Designing a minibinder for Double C2-like domain-containing protein beta

Sequence of the target, Double C2-like domain-containing protein beta (possibly a single domain of it): MVNKTEDKSLEERGRIMISLKYNTQKSCLVVGIIRCAHLAAMDANGFSDPYVKTYLKPDENKKSKHKTAVKKKTLNPEFNEEFCYDIKYADLTKKTLEVTVWDYDIGKSNDFIGGVSLGINANGERLKHWFDCLKNKDKKIERWHTLTNELPGSLND

Sequence of the starting binder: MDAEIRRAFRRFERAYRESPEATEELREEFAEFFERFGGTKSAERLIGLAAELLVKADERRRRAQ

Backbone model:
């Protein structure tokens, strides 16, 4: 008796293309935030000003936070930004990459649009992408992921 | 091949055989194996195989609901 309509916590909120590469020379995980598609609109006008945050958790005092630039008035933003996380290869299974998309609002709290987490505790494509990155050092691997309304970890950090 | 690496892989493989759909425990066993040997060239083949088994276990869990 699995009833999908009873669990509203997992709504689709759009898609995001993420790249992963472990750079063995620099000992870092390179995370690319390429673009989003079909983001859920967060206001009545059907537009958002999206930007993306990433964290590599667990971390201390949000030290792993990165943000993209804000893209104006679009539900299909293209960012093409890369972030590097200094981390030893052997420690990658201890971390989860949290990726969240937000609607920027000047002078107010920003609205959460959607999120996805990658790591060994994920399922499906989110797990497979992580392992493809681990197995193929120094290779850039790009994948689309579904954003959902599930808030990752503690957003009050 | 290092006997330590083979023993660690057999521990993971035993966990997989005992519960190929119980991915929480299997993920922890993989994490322990990877933490010990992930930067070791001689372990790359067995780490790759362990990762493949974990992906298969995840696929089976999804199908079983």
């Amino acid at each position: 008796m699995v009833n999908k309509t009873e669990d509203k916590s997992l709504e689709e909120r759009g898609r995001i293309m993420i790249s992963l590469k472990y750079n063995t020379q620099k000992s870092c995980l390179v995370v690319g935030i390429i673009r989003c598609a079909h983001l859920a609109a967060m206001d009545a006008n059907g537009f958002s000003d999206p930007y993306v945050k990433t964290y590599l958790k667990p971390d201390e005092n949000k030290k792993s936070k990165h943000k993209t630039a804000v893209k104006k008035k679009t539900l299909n933003p293209e960012f093409n930004e890369e972030f590097c996380y200094d981390i030893k290869y052997a420690d990658l299974t201890k971390k989860t990459l949290e990726v969240t998309v937000w609607d920027y609002d000047i002078g107010k709290s920003n609205d959460f649009i959607g999120g996805v987490s990658l790591g060994i505790n994920a399922n499906g494509e989110r797990l497979k992408h992580w392992f493809d990155c681990l197995k193929n050092k120094d290779k850039k691997i790009e994948r689309w992921h579904t954003l959902t309304n599930e808030l990752p970890g503690s957003l009050n950090d | 091949m290092d006997a330590e690496i083979r023993r660690a892989f057999r521990r993971f493989e035993r966990a997989y055989r005992e519960s190929p759909e119980a991915t929480e425990e299997l993920r922890e066993e993989f994490a322990e194996f990877f933490e010990r040997f992930g930067g070791t060239k001689s372990a790359e083949r067995l780490i790759g195989l362990a990762a493949e088994l974990l992906v298969k276990a995840d696929e089976r869990r999804r199908r079983a609901q």

Every structure and outcome below was predicted by computation, and none was tested in an experiment.

Step 1. The replacement E52->D, in the binder's third helix, ranked far higher than the starting design. Both glutamate and aspartate formed a salt bridge with the target's K135. Aspartate is one carbon shorter and may have held the charge in place with less flexibility, but the unchanged pairing did not account for so large a gain. This design became the baseline.

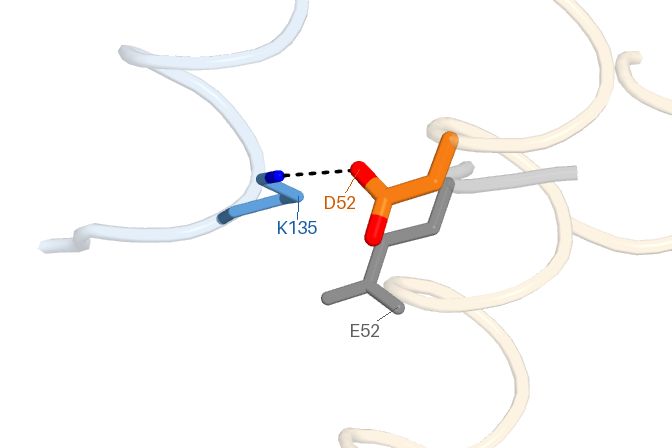
E52->D beside the target's K135, with the old side chain in gray, the new one in orange and the target in blue. These views use one predicted model apiece and draw its polar contacts as dashes; the text follows the consensus of the predictions, so the two can differ.

Step 2. D58->Y, farther along that helix, came out far behind in the prediction. The aspartate had rested against the target's N123 and L127 and hydrogen-bonded to the backbone of G124. With tyrosine, the binder could not be placed reliably, so its contacts were unknown. A broad, rigid ring may have fitted poorly against this target loop.

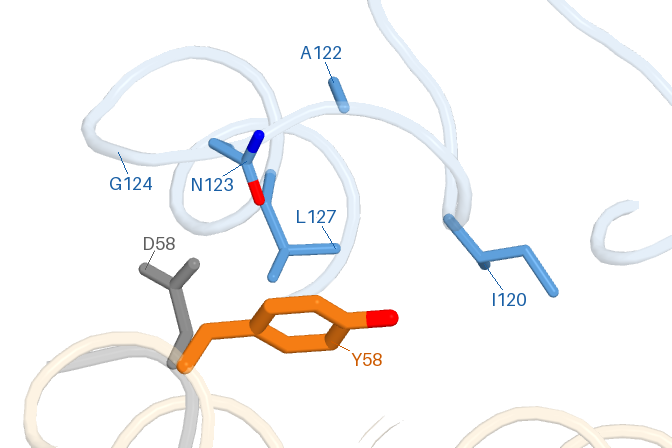
D58->Y near the target's N123, G124 and L127.

Step 3. F34->L, in the binder's second helix, was computed to be strongly unfavorable. Phenylalanine had lain against the target's Y89, A90, T93 and L134, whereas leucine no longer reached L134. Other contacts shifted, including a new backbone hydrogen bond from binder G38 to target K137. The smaller side chain probably left this largely nonpolar patch underfilled, and F34 stayed.

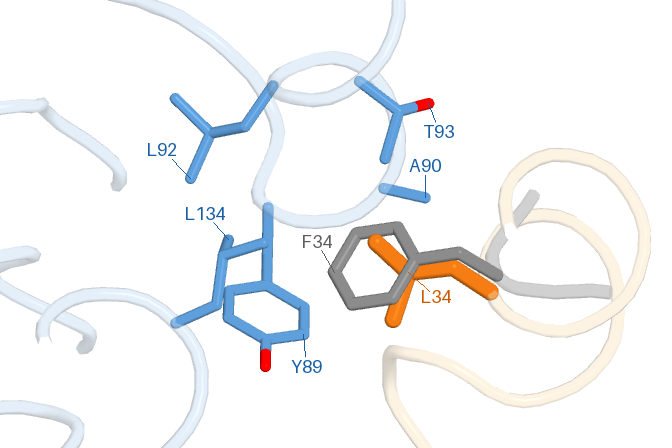
F34->L among the target's Y89, A90, T93 and L134.

Step 4. With A31->V, also in the second helix, the design ranked lower than the baseline. Alanine and valine both only grazed the target's T93 and I120, although binder F30 and L54 gained contact with I120. Valine's branched side chain suits a helix less well than alanine's, a possible cost that the contacts would not reveal.

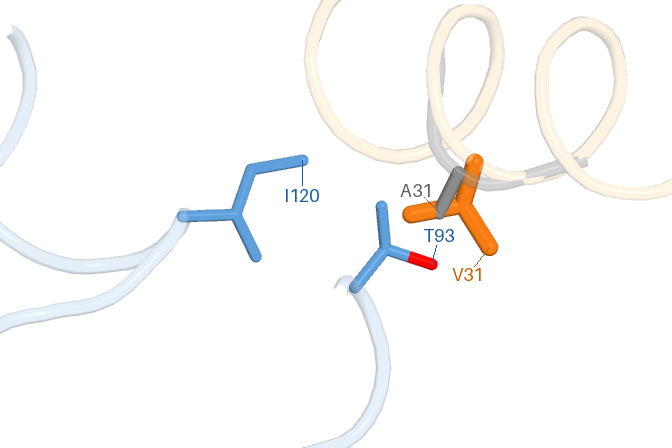
A31->V near the target's T93 and I120.

Step 5. V55->M, in the third helix, left the ranking about where it was. Valine had touched the target's F131, and the longer methionine extended to L127 and K128 as well. Covering more surface brought no predicted benefit here, so the baseline kept valine.

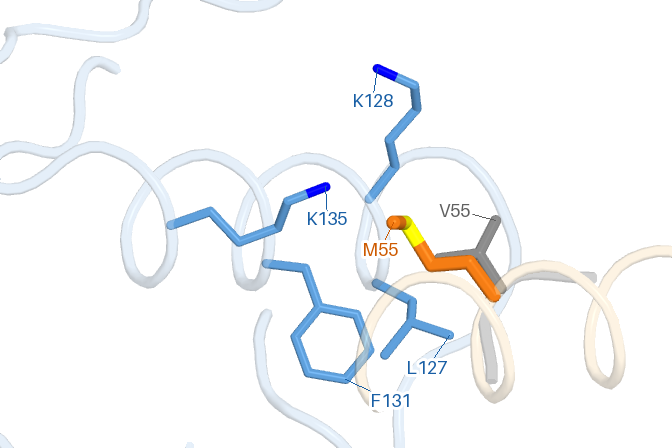
V55->M alongside the target's L127, K128 and F131.

Step 6. The prediction for E35->Q, in the second helix, was level with the baseline. Glutamate had leaned against the target's K94 and formed a salt bridge with it, while neutral glutamine merely brushed A90, D91 and K94. The bridge seemed dispensable, perhaps because the negative charge of the target's nearby D91 offset its value. The replacement was not kept.

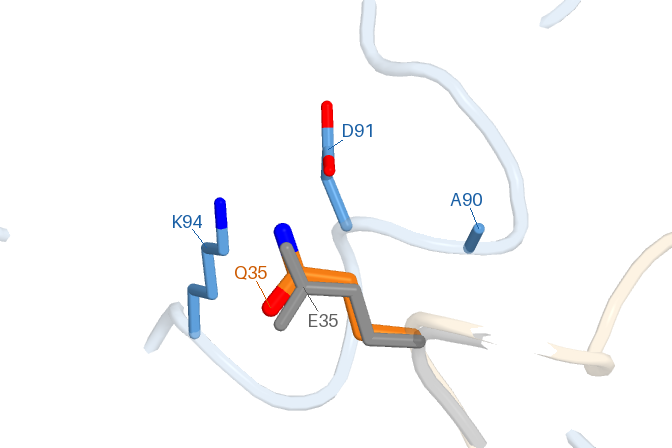
E35->Q near the target's A90, D91 and K94.

Step 7. A31->E came out behind in the prediction. Glutamate made real contact with the target's I120, which alanine had only skimmed, and binder F30 met I120 too. However, the new charge lay against a nonpolar side chain with no salt bridge to compensate. Together with step 4, this suggested that the position favored a small residue.

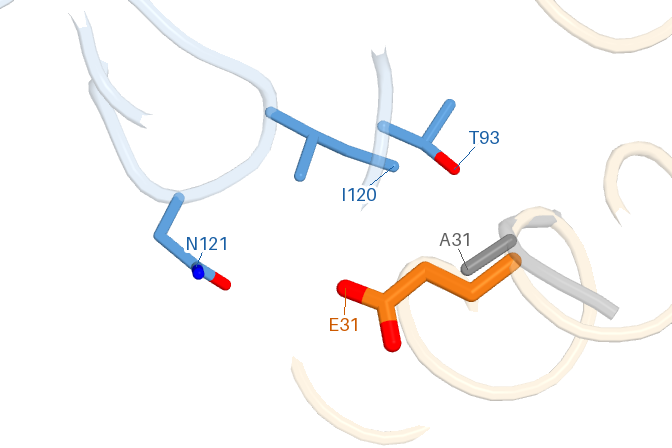
A31->E near the target's T93, I120 and N121.

Step 8. R62->Q, near the end of the third helix, ranked about the same as the baseline. Arginine had lain against the target's G124, and glutamine hardly reached it. Meanwhile, binder V55 touched the target's K128 and binder E59 formed a salt bridge with that lysine. Either these changes balanced or none mattered much, and R62 remained.

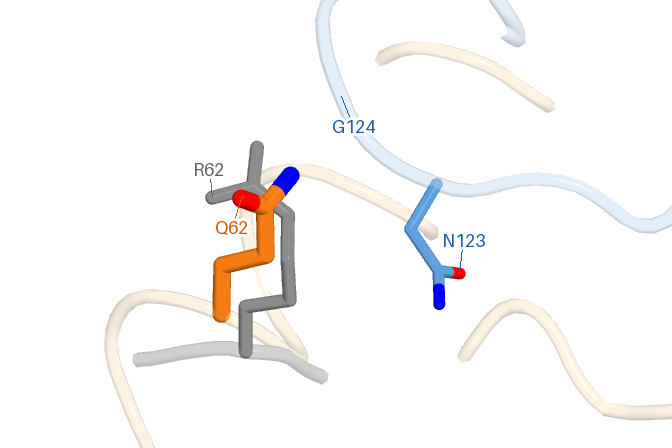
R62->Q beside the target's N123 and G124.

Step 9. E35->W was computed to be unfavorable. Tryptophan still rested against the target's K94 but could not form the salt bridge, and binder V55 gained contact with target K128. Since glutamine had given up the same bridge without penalty, the likelier problem was a bulky ring in charged surroundings.

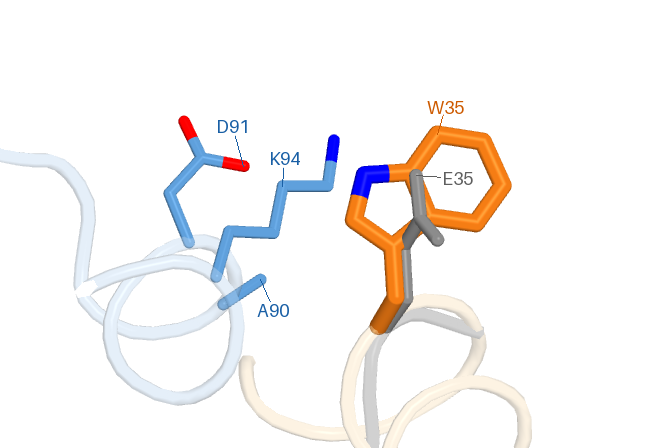
E35->W near the target's A90, D91 and K94.

Step 10. The design with F34->G ranked far lower than the baseline. Glycine removed the ring that had covered the target's Y89, A90, T93 and L134, and the prediction gave no dependable arrangement of the complex. Glycine also tends to destabilize helices, but the earlier leucine result pointed to a need for the large side chain itself.

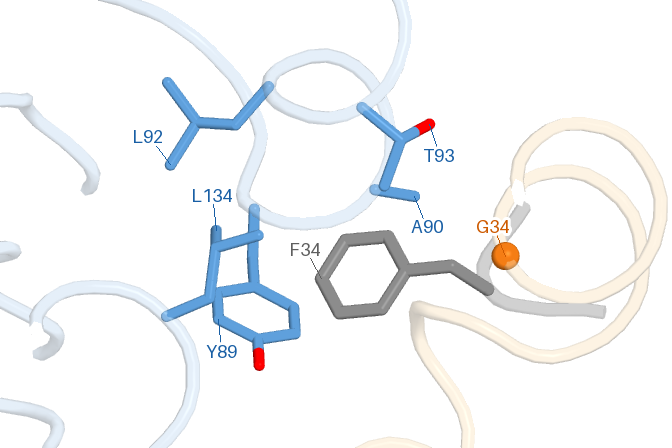
F34->G facing the target's Y89, A90, T93 and L134.

Step 11. A51->M, in the third helix, came out ahead in the prediction. In the baseline, alanine had touched only the target's F131, whereas methionine also reached L134 and K135. Its flexible, nonpolar chain plausibly filled spare room along this target helix. Elsewhere, binder F30 met target I120, while binder V55 touched target K128 and binder E59 formed a salt bridge with it. The new baseline carried both M51 and D52.

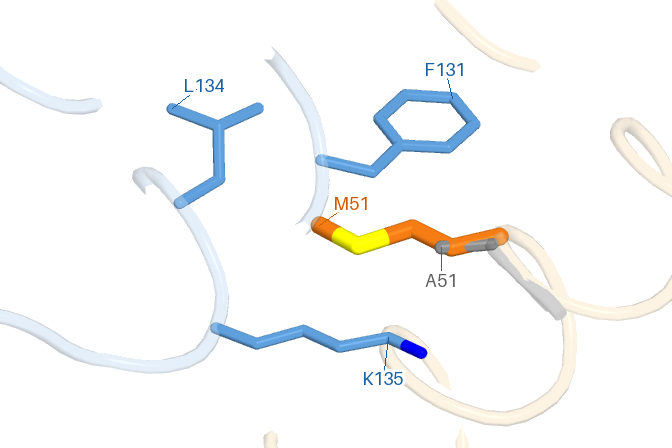
A51->M against the target's F131, L134 and K135.

Step 12. L49->E, also in the third helix, made no real difference to the ranking. Neither leucine nor glutamate had any lasting contact with the target, which probably explained why so different a side chain was tolerated. The baseline retained leucine.

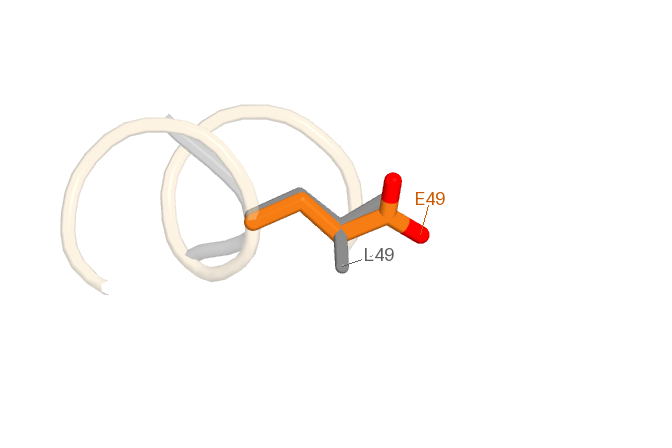
L49->E, with no target residue close enough to be drawn.

Step 13. R27->S, in the second helix, was computed to be highly unfavorable. Arginine had hydrogen-bonded to the backbone of the target's I120 and A122, rested against N121 and hydrogen-bonded to N123. Serine retained only the bond to I120. It was presumably too short to span the loop as arginine had, with its long chain and donor-rich tip.

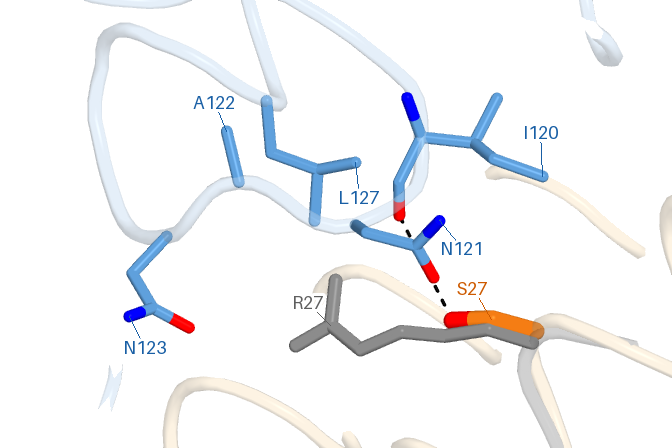
R27->S at the target's I120, N121, A122 and N123.

Step 14. D58->K ranked roughly even with the baseline. Lysine kept aspartate's contact with the target's L127, gave up N123 and G124, and hydrogen-bonded to the backbone of I120, N121 and A122. Binder R27 in turn lost its bonds to I120, A122 and N123 and formed one to N121. Lysine thus appeared to take over part of arginine's role rather than add to it, and D58 stayed.

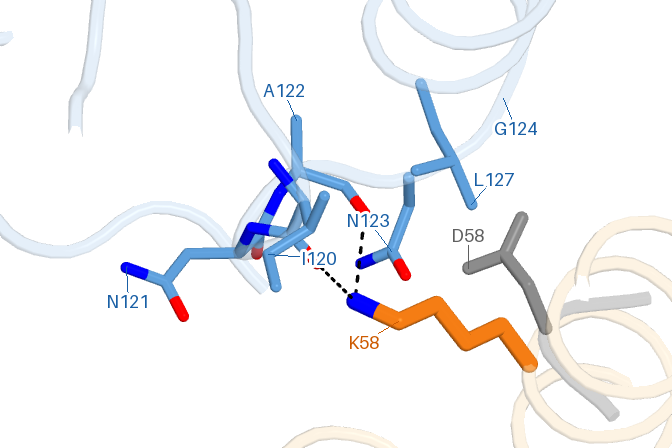
D58->K beside the target's loop from I120 to G124, and L127.

Step 15. A31->V, now made in the baseline containing M51, again ranked lower. Like alanine, valine had only glancing contact with the target's T93 and I120. Binder E35 no longer sat close to the like charge of target D91, but any relief was evidently insufficient. The contacts left the loss unexplained, though its recurrence strengthened the case for alanine.

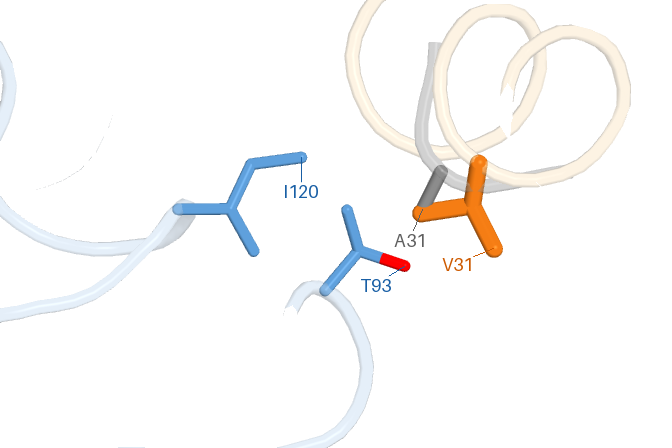
A31->V, made alongside M51, near the target's T93 and I120.

Step 16. R27->A came out well behind in the prediction, a large loss. Alanine touched the target's I120 but had none of arginine's hydrogen bonds to I120, A122 and N123, nor its contact with N121. As with serine, a short side chain apparently left the loop's polar groups without their partner.

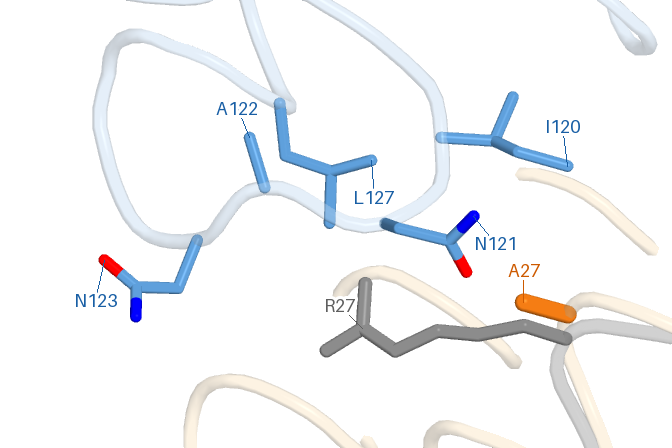
R27->A facing the target's I120, N121, A122 and N123.

Step 17. V55->I was computed to be about neutral. In this baseline, valine touched the target's L127, K128 and F131, and isoleucine kept K128 and F131 but not L127. Every side chain tried here reached F131, which may have been all the position required. Valine was retained.

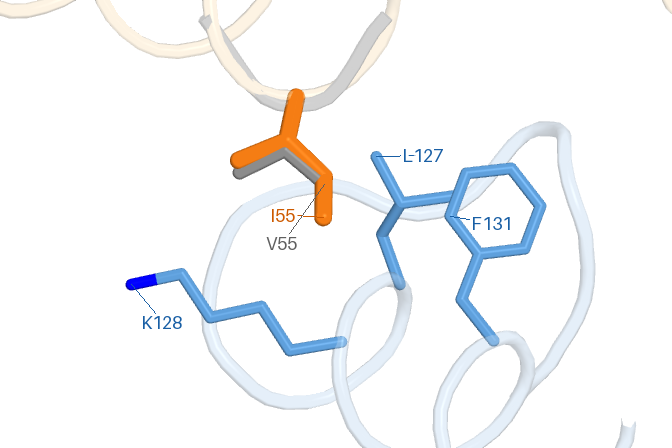
V55->I alongside the target's L127, K128 and F131.

The best design overall was the baseline established in step 11, carrying E52->D and A51->M. It ranked far higher than the starting design, and its interface was predicted with confidence.

Final binder sequence: MDAEIRRAFRRFERAYRESPEATEELREEFAEFFERFGGTKSAERLIGLAMDLLVKADERRRRAQ

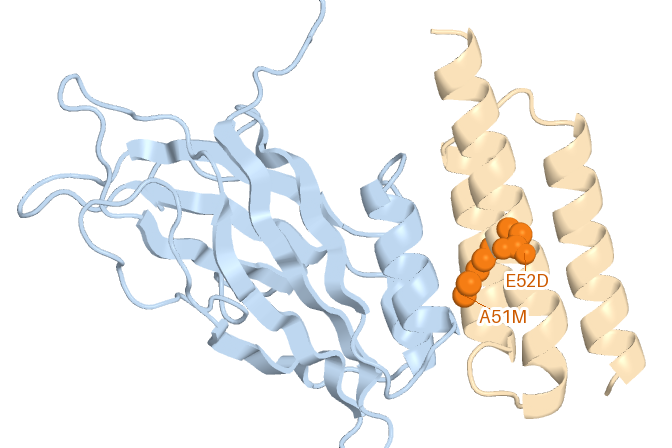
The whole final complex, with the target in pale blue, the binder in pale orange and the side chains changed from the start, M51 and D52, as orange spheres.

Against this target, the predictions favored a long hydrogen-bond donor, arginine, at binder position 27 to engage the target's loop from I120 to N123. They also favored a large aromatic side chain, phenylalanine, at 34 to cover the target's Y89, A90, T93 and L134. Along the target helix bearing F131, L134 and K135, they preferred the longer nonpolar methionine at binder position 51 and the short acidic aspartate at 52, paired with K135. Binder F30 and L54 also lay against F131, and binder E44 and E59 formed salt bridges with the target's K137 and K128, but none of these positions was varied.

Other binder positions allowed more freedom: 55 accepted valine, isoleucine or methionine, 35 glutamate or glutamine, and 58 aspartate or lysine, while the replacements at 49 and 62 changed little. The predictions argued against shrinking the side chains at 27 or 34, enlarging the alanine at 31, and placing bulky aromatic rings at 35 or 58.